Mutating a minibinder against a transthyretin/hydroxyisourate hydrolase domain-containing protein

Target, from Rhodobacterales (possibly one domain of the protein): MAQITTHTLNSLDGTHASNVEVKLSLHGTEIFSGATDEGGRLKFDIDISSYQSTDEFFLSFGIGKLFGLKKKNKSGVKINYAALSFQMPDKDGQYHIPVIMSPNGCSFWWSG

Starting binder: MELLEHRVYREGEEATVFLIVRYRGRRYRAVVHIDRSREPFTIFLHLEDADTDAFITEVLVKLPESVRINAAAEALVRLAREIAEEALRRH

Folding the sequences together gives this model.
């Protein structure tokens, strides 16, 4: 089984971002849904043995409520999700995708 | 550069350092994530204007590879590494 891990961080208050909605989908179909724990962490295993190595998975993070009381945005866009698309060619691979969530930005990074 | 506030979270070979600094009359928020639990070892810098919340930049460094980044970013990374090392000694 492939393992996906993440670590969500809130730059504004200098904490882990807990209870951030995390969803994994393929071709528009949700195959996992969960949320980060009190330490801003989520780890889940997914059986992808029936998918092709070139299939593009879509991982989304629910960011819409993290900064809902922001008073500086006079006419700004409301961003509800931050997401990325990636491939998991190793069906037993470990994929770590941390994220920093900020009032006017979101940063993903990976090492592999 | 003047350090105003910091907070460090350390879990094994990972550390996250939150910084508020003053530089050239402006306040900045930085998040520096240091990860030695996975190879390649990484340092990730996320930088914002602390007064306007504007995003400024982000930098990923994969160790031992040296990358050229501006002097202010290098100073923030160095400061965060020092803070993270000190937190480790305070077991």
């Amino acid at each position: 089984m492939a393992q996906i891990t993440t670590h969500t961080l809130n730059s504004l208050d200098g904490t882990h971002a807990s209870n951030v909605e995390v969803k994994l989908s393929l071709h528009g179909t949700e195959i996992f849904s969960g949320a980060t724990d009190e330490g801003g962490r989520l780890k889940f295993d997914i059986d992808i043995s029936s998918y092709q190595s070139t299939d593009e998975f879509f991982l989304s993070f629910g960011i819409g409520k993290l900064f809902g009381l922001k008073k500086k945005n006079k006419s700004g866009v409301k961003i509800n999700y931050a997401a990325l698309s990636f491939q998991m060619p190793d069906k037993d691979g470990q994929y770590h995708i941390p994220v920093i969530m900020s009032p006017n930005g979101c940063s993903f990074w990976w090492s592999g | 550069m003047e350090l105003l506030e910091h907070r460090v979270y350390r879990e094994g070979e990972e550390a996250t350092v939150f910084l508020i600094v003053r530089y050239r009359g402006r306040r900045y928020r930085a998040v520096v994530h240091i990860d030695r639990s996975r190879e390649p070892f990484t340092i990730f810098l996320h930088l914002e204007d602390a007064d306007t919340d504007a995003f400024i930049t982000e930098v990923l460094v994969k160790l031992p590879e040296s990358v050229r980044i501006n002097a202010a970013a290098e100073a923030l990374v160095r400061l965060a590494r020092e803070i993270a090392e000190e937190a480790l000694r305070r077991h």

The site on the target includes strand residues His7, Leu9, Arg41, His96, Ile100, Ser102 and Ser107, and loop stretches Ser11 to Thr15, Pro103 to Asn104 and Trp109 to Ser111. The binder faces it with a five-stranded sheet. Every structure and binding effect here is a computational prediction, with nothing measured. Each variant is made from, and compared with, the best design so far, called the incumbent.

Problem 1. Is the R7K, V31P variant predicted to bind worse than the starting design?

Solution. Yes, worse. The binder's Arg7, in strand 1, hydrogen-bonds to the backbone of target Asp13 and Gly14, while Val31, in strand 3, rests on target Ser11 and Ile100. The variant cannot be placed reliably. Proline lacks the backbone NH used in strand pairing and may disturb the sheet, though lysine could share the blame.

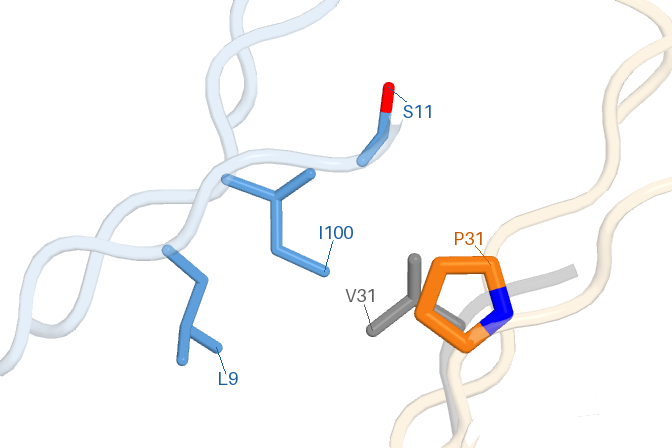
V31P beside target Leu9, Ser11 and Ile100, with the old side chain gray, the new one orange and the target blue. The close-ups each come from a single predicted structure, whose polar contacts are dashed; the discussion ignores those that don't recur across predictions.

Problem 2. Does F18M with E48K weaken or strengthen the modelled grip?

Solution. It weakens it. The binder's Phe18, in strand 2, lies against target Gly14 and Thr15, and Glu48, in strand 4, hydrogen-bonds to target Ser11 and Ser102. The variant's position is uncertain, but lysine cannot accept hydrogen bonds as a carboxylate does, and methionine lacks the flat ring.

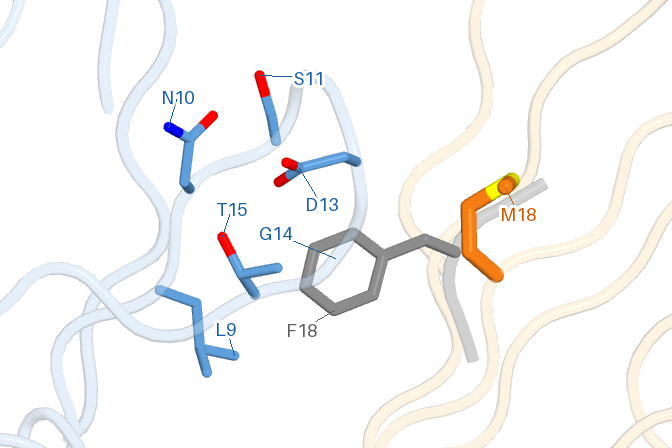
F18M near target Asp13, Gly14 and Thr15.

Problem 3. Is the E48D, K62N variant predicted to bind more strongly?

Solution. No, more weakly. Both mutations shorten side chains: the acid that reaches target Ser11 and Ser102, and the strand 5 lysine that touches target Ser111. With no dependable model of the complex, their effects cannot be separated.

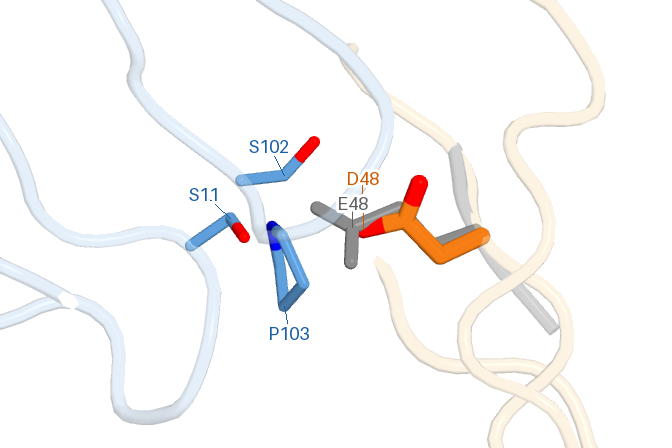
E48D near target Ser11, Ser102 and Pro103.

Problem 4. Is F18L with L47M expected to bind worse than the incumbent?

Solution. Yes, worse. Leucine replaces the ring lying over target Gly14 and Thr15, whereas the binder's Leu47, in strand 4, has no lasting target contact to lose. The new arrangement is unresolved, so the ring's loss is only a suspect.

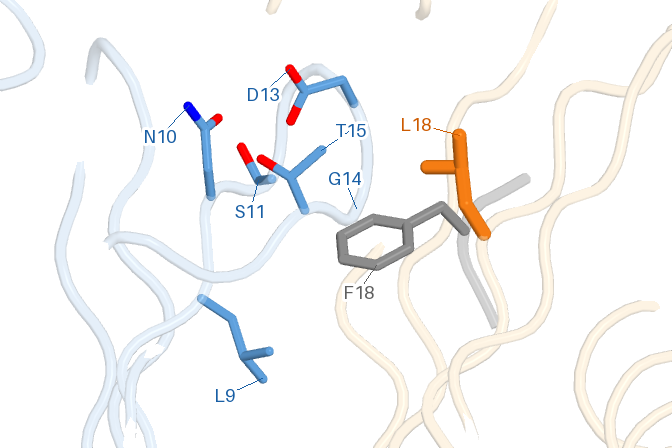
F18L near target Asp13, Gly14 and Thr15.

Problem 5. What do R7H and R29I do to the predicted grip?

Solution. They weaken it. Histidine is shorter than the arginine that reaches the backbone of target Asp13 and Gly14, and isoleucine is shorter than the strand 3 arginine leaning on target Leu12. Lost reach may matter, but no trustworthy complex emerges to show it.

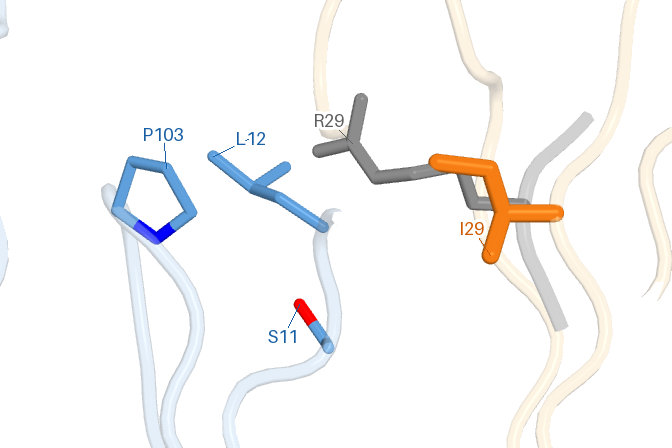
R29I near target Ser11, Leu12 and Pro103.

Problem 6. Is the R7Y, F44W variant computed to bind more strongly?

Solution. No, more weakly. The binder's Phe44, in strand 4, sits against target Ile100, Ser107 and Trp109. Tryptophan might crowd them, and tyrosine gives up Arg7's charged hydrogen-bonding group. Both ideas are conjecture, since the binder finds no convincing placement.

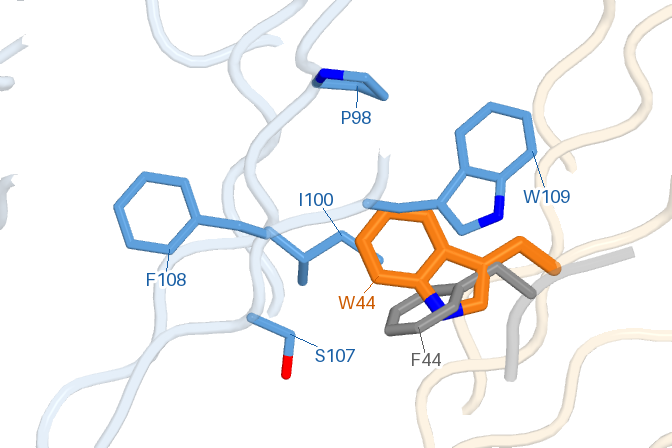
F44W near target Ile100, Ser107 and Trp109.

Problem 7. Is R7E with E48W a worse binder in the prediction?

Solution. Yes, and its position is again unclear. Glutamate puts negative charge where Arg7 approaches target Asp13, and tryptophan puts a bulky ring where Glu48 bonds to target Ser11 and Ser102. Either could spoil these polar contacts.

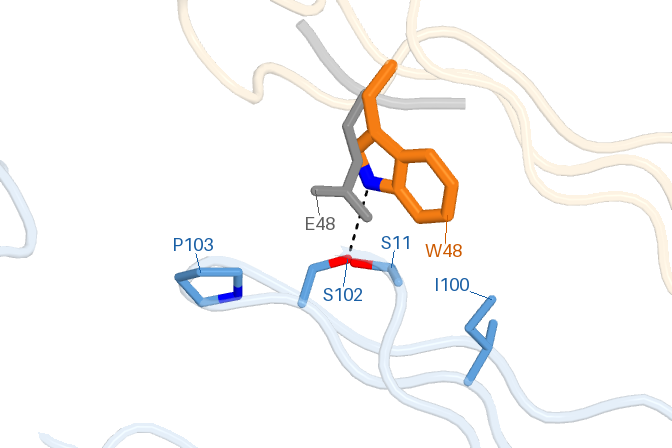
E48W near target Ser11, Ile100 and Ser102.

Problem 8. Do F18S and V31F loosen or tighten the modelled hold?

Solution. They loosen it. Serine strips away the ring covering target Gly14 and Thr15, while phenylalanine adds bulk against target Ser11 and Ile100. A gap beside a bulge is plausible, although the model is too uncertain to confirm it.

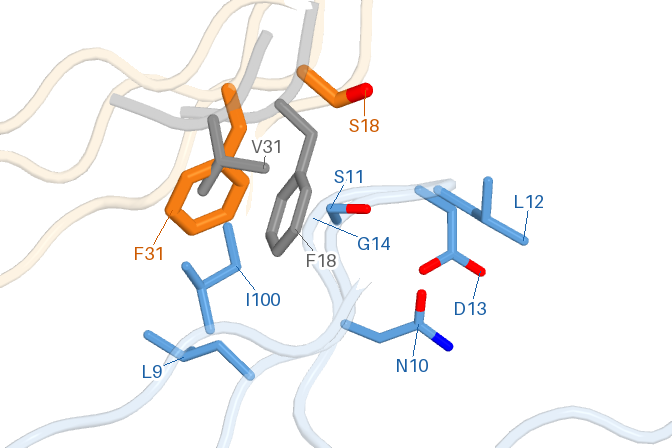
V31F and F18S near target Ser11, Gly14 and Ile100.

Problem 9. Is the H33D, F44M variant predicted to bind more strongly?

Solution. Yes, far more strongly. Asp33, in binder strand 3, touches target Trp109 as histidine did. Met44 keeps Trp109 but loses phenylalanine's contacts with Ile100 and Ser107. Elsewhere, the binder's Glu14 gains a hydrogen bond to target His7, His46 meets target Cys106, and Leu60 meets target Trp109. Flexible methionine may let the sheet settle closer, though this pair does not isolate it. Both mutations enter the new incumbent.

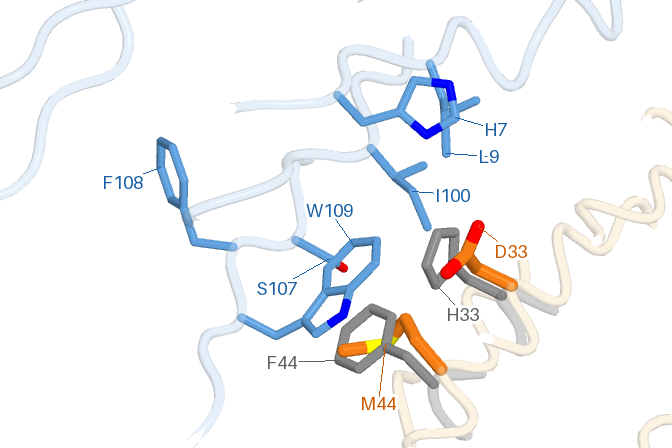
F44M and H33D near target Leu9, Ile100, Ser107 and Trp109.

Problem 10. Is F18T with H46Y expected to bind worse than this incumbent?

Solution. Yes, far worse, with no credible placement. The binder's His46, in strand 4, contacts target Ile100 and Cys106 and hydrogen-bonds to Ser102 and Ser107. The longer tyrosine probably cannot reproduce that geometry. Threonine also removes the Phe18 ring from target Gly14 and Thr15.

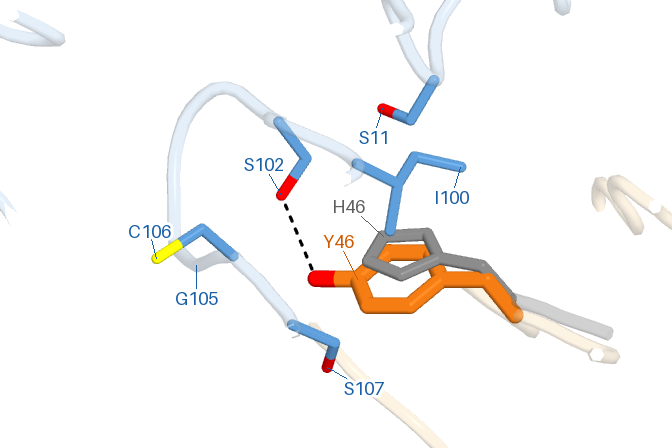
H46Y near target Ile100, Ser102, Cys106 and Ser107.

Problem 11. Do the loop mutations D53G and F55L weaken or strengthen the predicted grip?

Solution. They weaken it greatly. The binder's Asp53 rests on target Pro103 and makes a backbone hydrogen bond to Asn104, while Phe55 grazes target Asn104 and Ser107. Neither replacement keeps a stable contact, perhaps because glycine slackens the loop. The binder's Phe18 gains target Leu12 and Asp13, but hydrogen bonds to target Gly14 and His7 disappear.

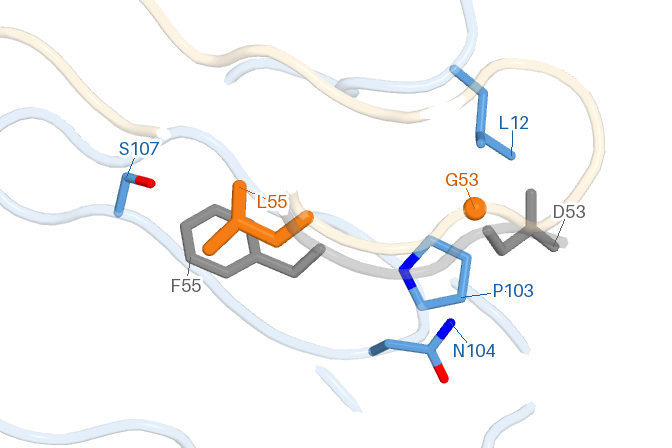
D53G and F55L near target Pro103, Asn104 and Ser107.

Problem 12. Is the E58S, A72S variant computed to bind more strongly?

Solution. Yes, more strongly. Glu58, in binder strand 5, hydrogen-bonds to target Ser107, which Ser58 only brushes. Loop position 72 has no regular target contact either way. The binder's Tyr9 moves its backbone-directed hydrogen bond from target Gly14 to Asp13 and trades contact with His16 for Gly14. Its Phe18 gains target Leu12, and its Arg7 loses the bond to Gly14. These shifts do not clearly explain the gain. Both mutations are carried forward.

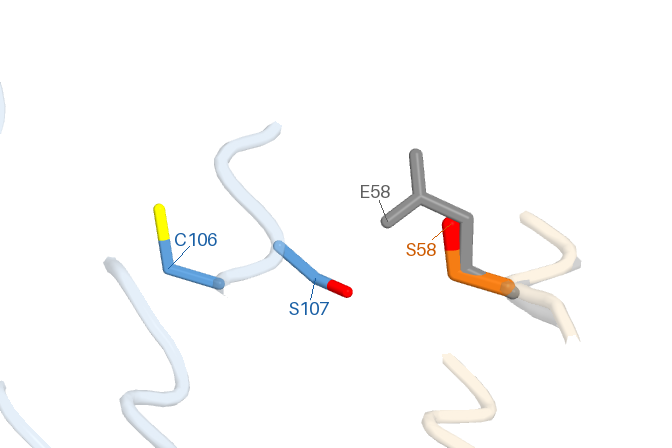
E58S near target Cys106 and Ser107.

Problem 13. Is E14R with R38K predicted to bind worse than the incumbent?

Solution. Yes, far worse. The binder's Glu14, in strand 2, forms a salt bridge with target Arg41 and a hydrogen bond with His7. Arg14 instead sets positive charge beside Arg41, a likely repulsion. In a binder loop, Lys38 loses arginine's hydrogen bonds to target Thr5 and His96, so charge alone seems insufficient there. The binder's Arg29 also loses a hydrogen bond to the backbone of target Ser11.

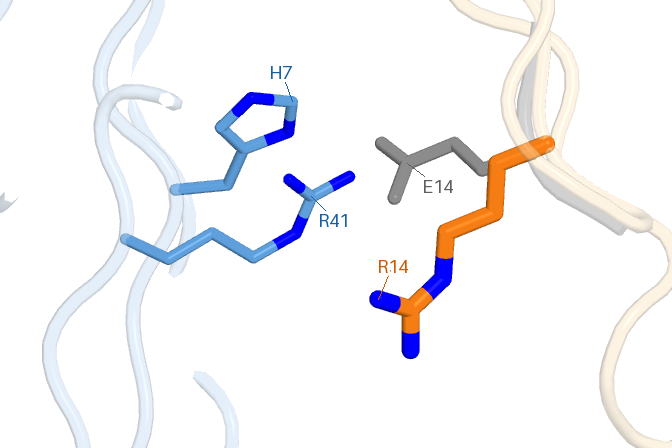
E14R near target His7 and Arg41.

Problem 14. Which way do R7H and R29L move the modelled grip?

Solution. They weaken it greatly. Binder position 7 now only skims target Asp13, with either side chain. Leu29 touches target Ser11 and Leu12 but cannot make arginine's hydrogen bond to the Ser11 backbone, and the binder's Tyr9 loses its bond to target Asp13. Anchoring this target loop appears to need more than nonpolar contact.

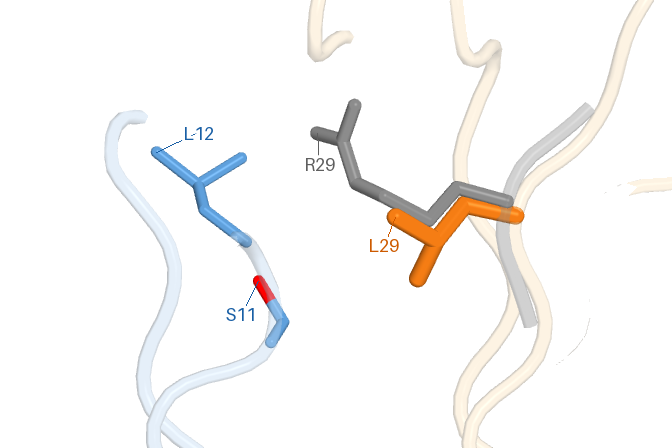
R29L near target Ser11 and Leu12.

Problem 15. Is the R7H, L60F variant expected to bind more strongly?

Solution. No, more weakly. His7 of the binder drifts clear of target Asp13, and Phe60, in strand 5, lies on target Trp109 as leucine did. The binder's Arg29 loses its bond to target Ser11, which may contribute, but neither mutation is isolated.

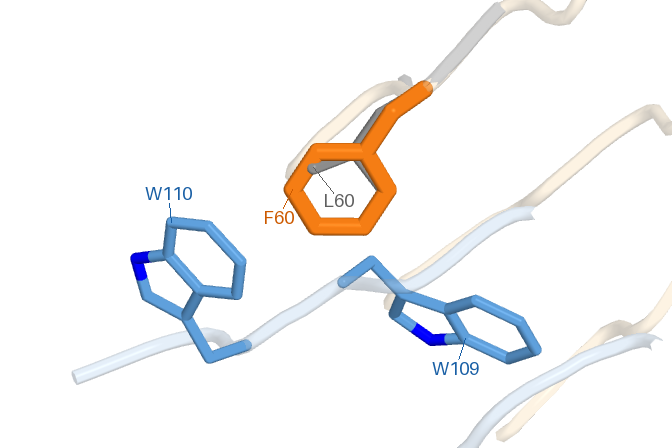
L60F near target Trp109 and Trp110.

Problem 16. Is D33H with E48D predicted to bind worse than the incumbent?

Solution. No, better. The restored His33 contacts target Leu9 as well as Trp109, and Asp48 keeps the hydrogen bonds to target Ser11 and Ser102. The binder's Thr16 gains contact with target Gly14, and His46 with target Ser102, suggesting a snugger fit. E48D fared poorly alongside K62N in the starting design, so its companions evidently matter. Both mutations join the incumbent.

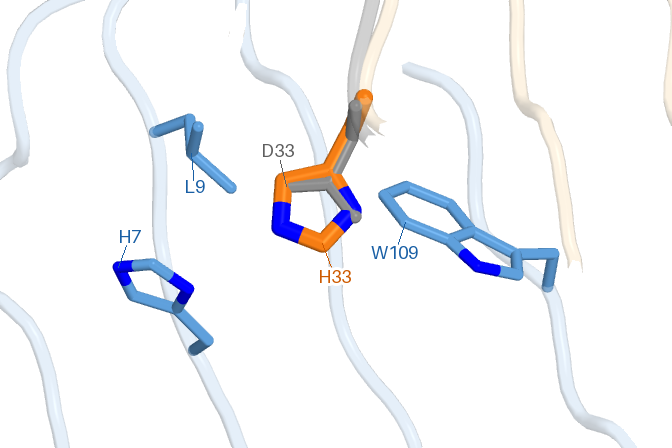
D33H near target His7, Leu9 and Trp109.

Problem 17. Do H6R and F55Y weaken or strengthen the computed grip?

Solution. Neither, it is essentially unchanged. Binder position 6, in strand 1, stays off the target, and Tyr55 only grazes target Asn104 and Ser107, much like phenylalanine. The incumbent stands.

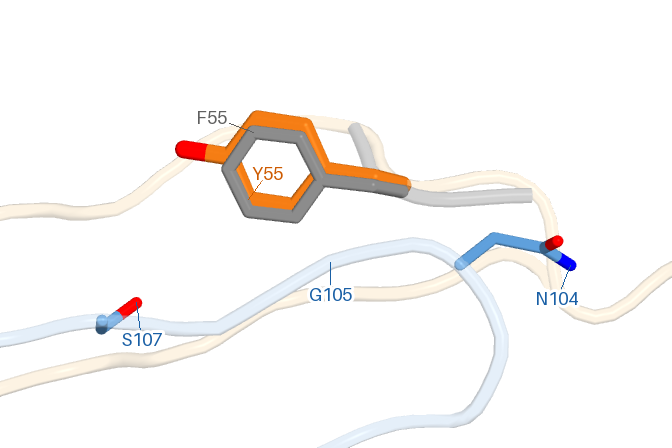
F55Y near target Asn104, Gly105 and Ser107.

Problem 18. Is the T42N, L60M variant predicted to bind more strongly?

Solution. No, more weakly. In binder strand 4, Asn42 replaces threonine's packing against target Trp109 with a hydrogen bond, while Met60 touches that ring as leucine did. The ring may prefer compact, branched neighbors, so an added hydrogen bond need not help.

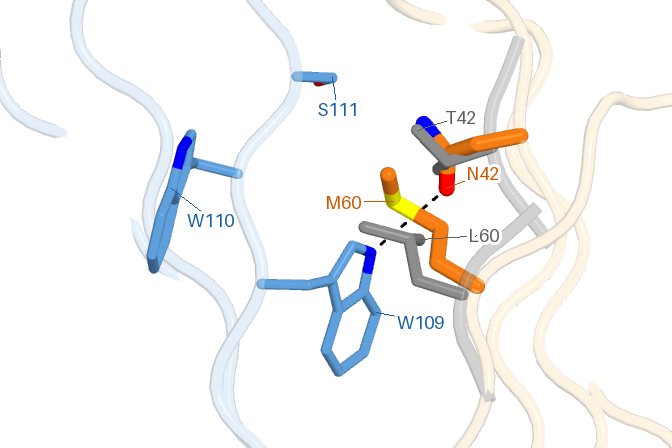
L60M and T42N near target Trp109, Trp110 and Ser111.

Problem 19. Is L3I with F55Y expected to bind worse than the incumbent?

Solution. No, they are comparable. Binder position 3, in strand 1, remains out of contact, and Tyr55 keeps the same light touch on target Asn104, Gly105 and Ser107. Neither mutation is kept.

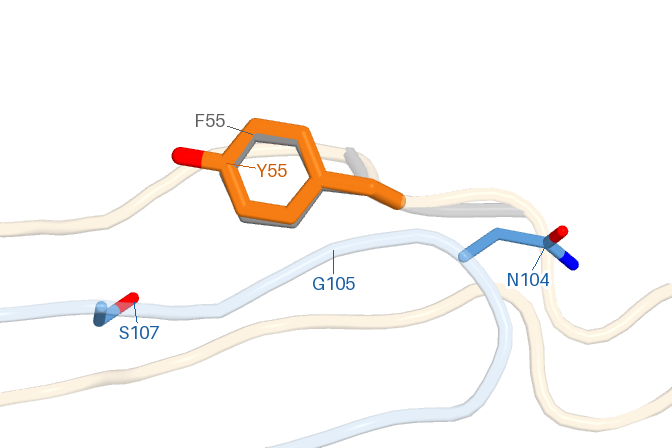
F55Y beside target Asn104, Gly105 and Ser107.

The best design is the variant from Problem 16, which differs from the start by F44M, E48D, E58S and A72S. It has a confidently modelled interface and is predicted to bind far better than the start.

Final binder: MELLEHRVYREGEEATVFLIVRYRGRRYRAVVHIDRSREPFTIMLHLDDADTDAFITSVLVKLPESVRINASAEALVRLAREIAEEALRRH

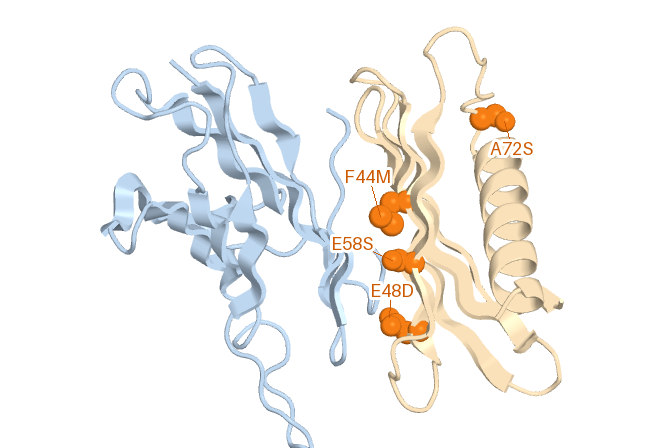
The final complex, with the target pale blue, the binder pale orange and side chains that differ from the start as orange spheres.

Because mutations came in pairs, preferences at single positions are inferences. At the center, the predictions favor binder His46 and an acid at 48, bonding to target Ser11, Ser102 and Ser107, with a small Val31 against Ile100. Around target Trp109 they favor His33, Thr42, a flexible Met44 and Leu60. Along the target loop from Ser11 to Thr15, they favor Tyr9 and Arg29 bonding to the backbone and the Phe18 ring covering it. At the edges, they favor binder Glu11 and Glu14 facing target Arg41, Arg38 reaching His96, and Asp53 against Pro103 and Asn104.

The predictions argue against positive charge facing target Arg41, proline at binder position 31, bulkier rings at 31, 44, 46 or 48, and glycine at 53. Every variant replacing Arg7, Phe18 or Arg29 fares worse, whereas the substitutions at 3 and 6 and tyrosine at 55 appear tolerated.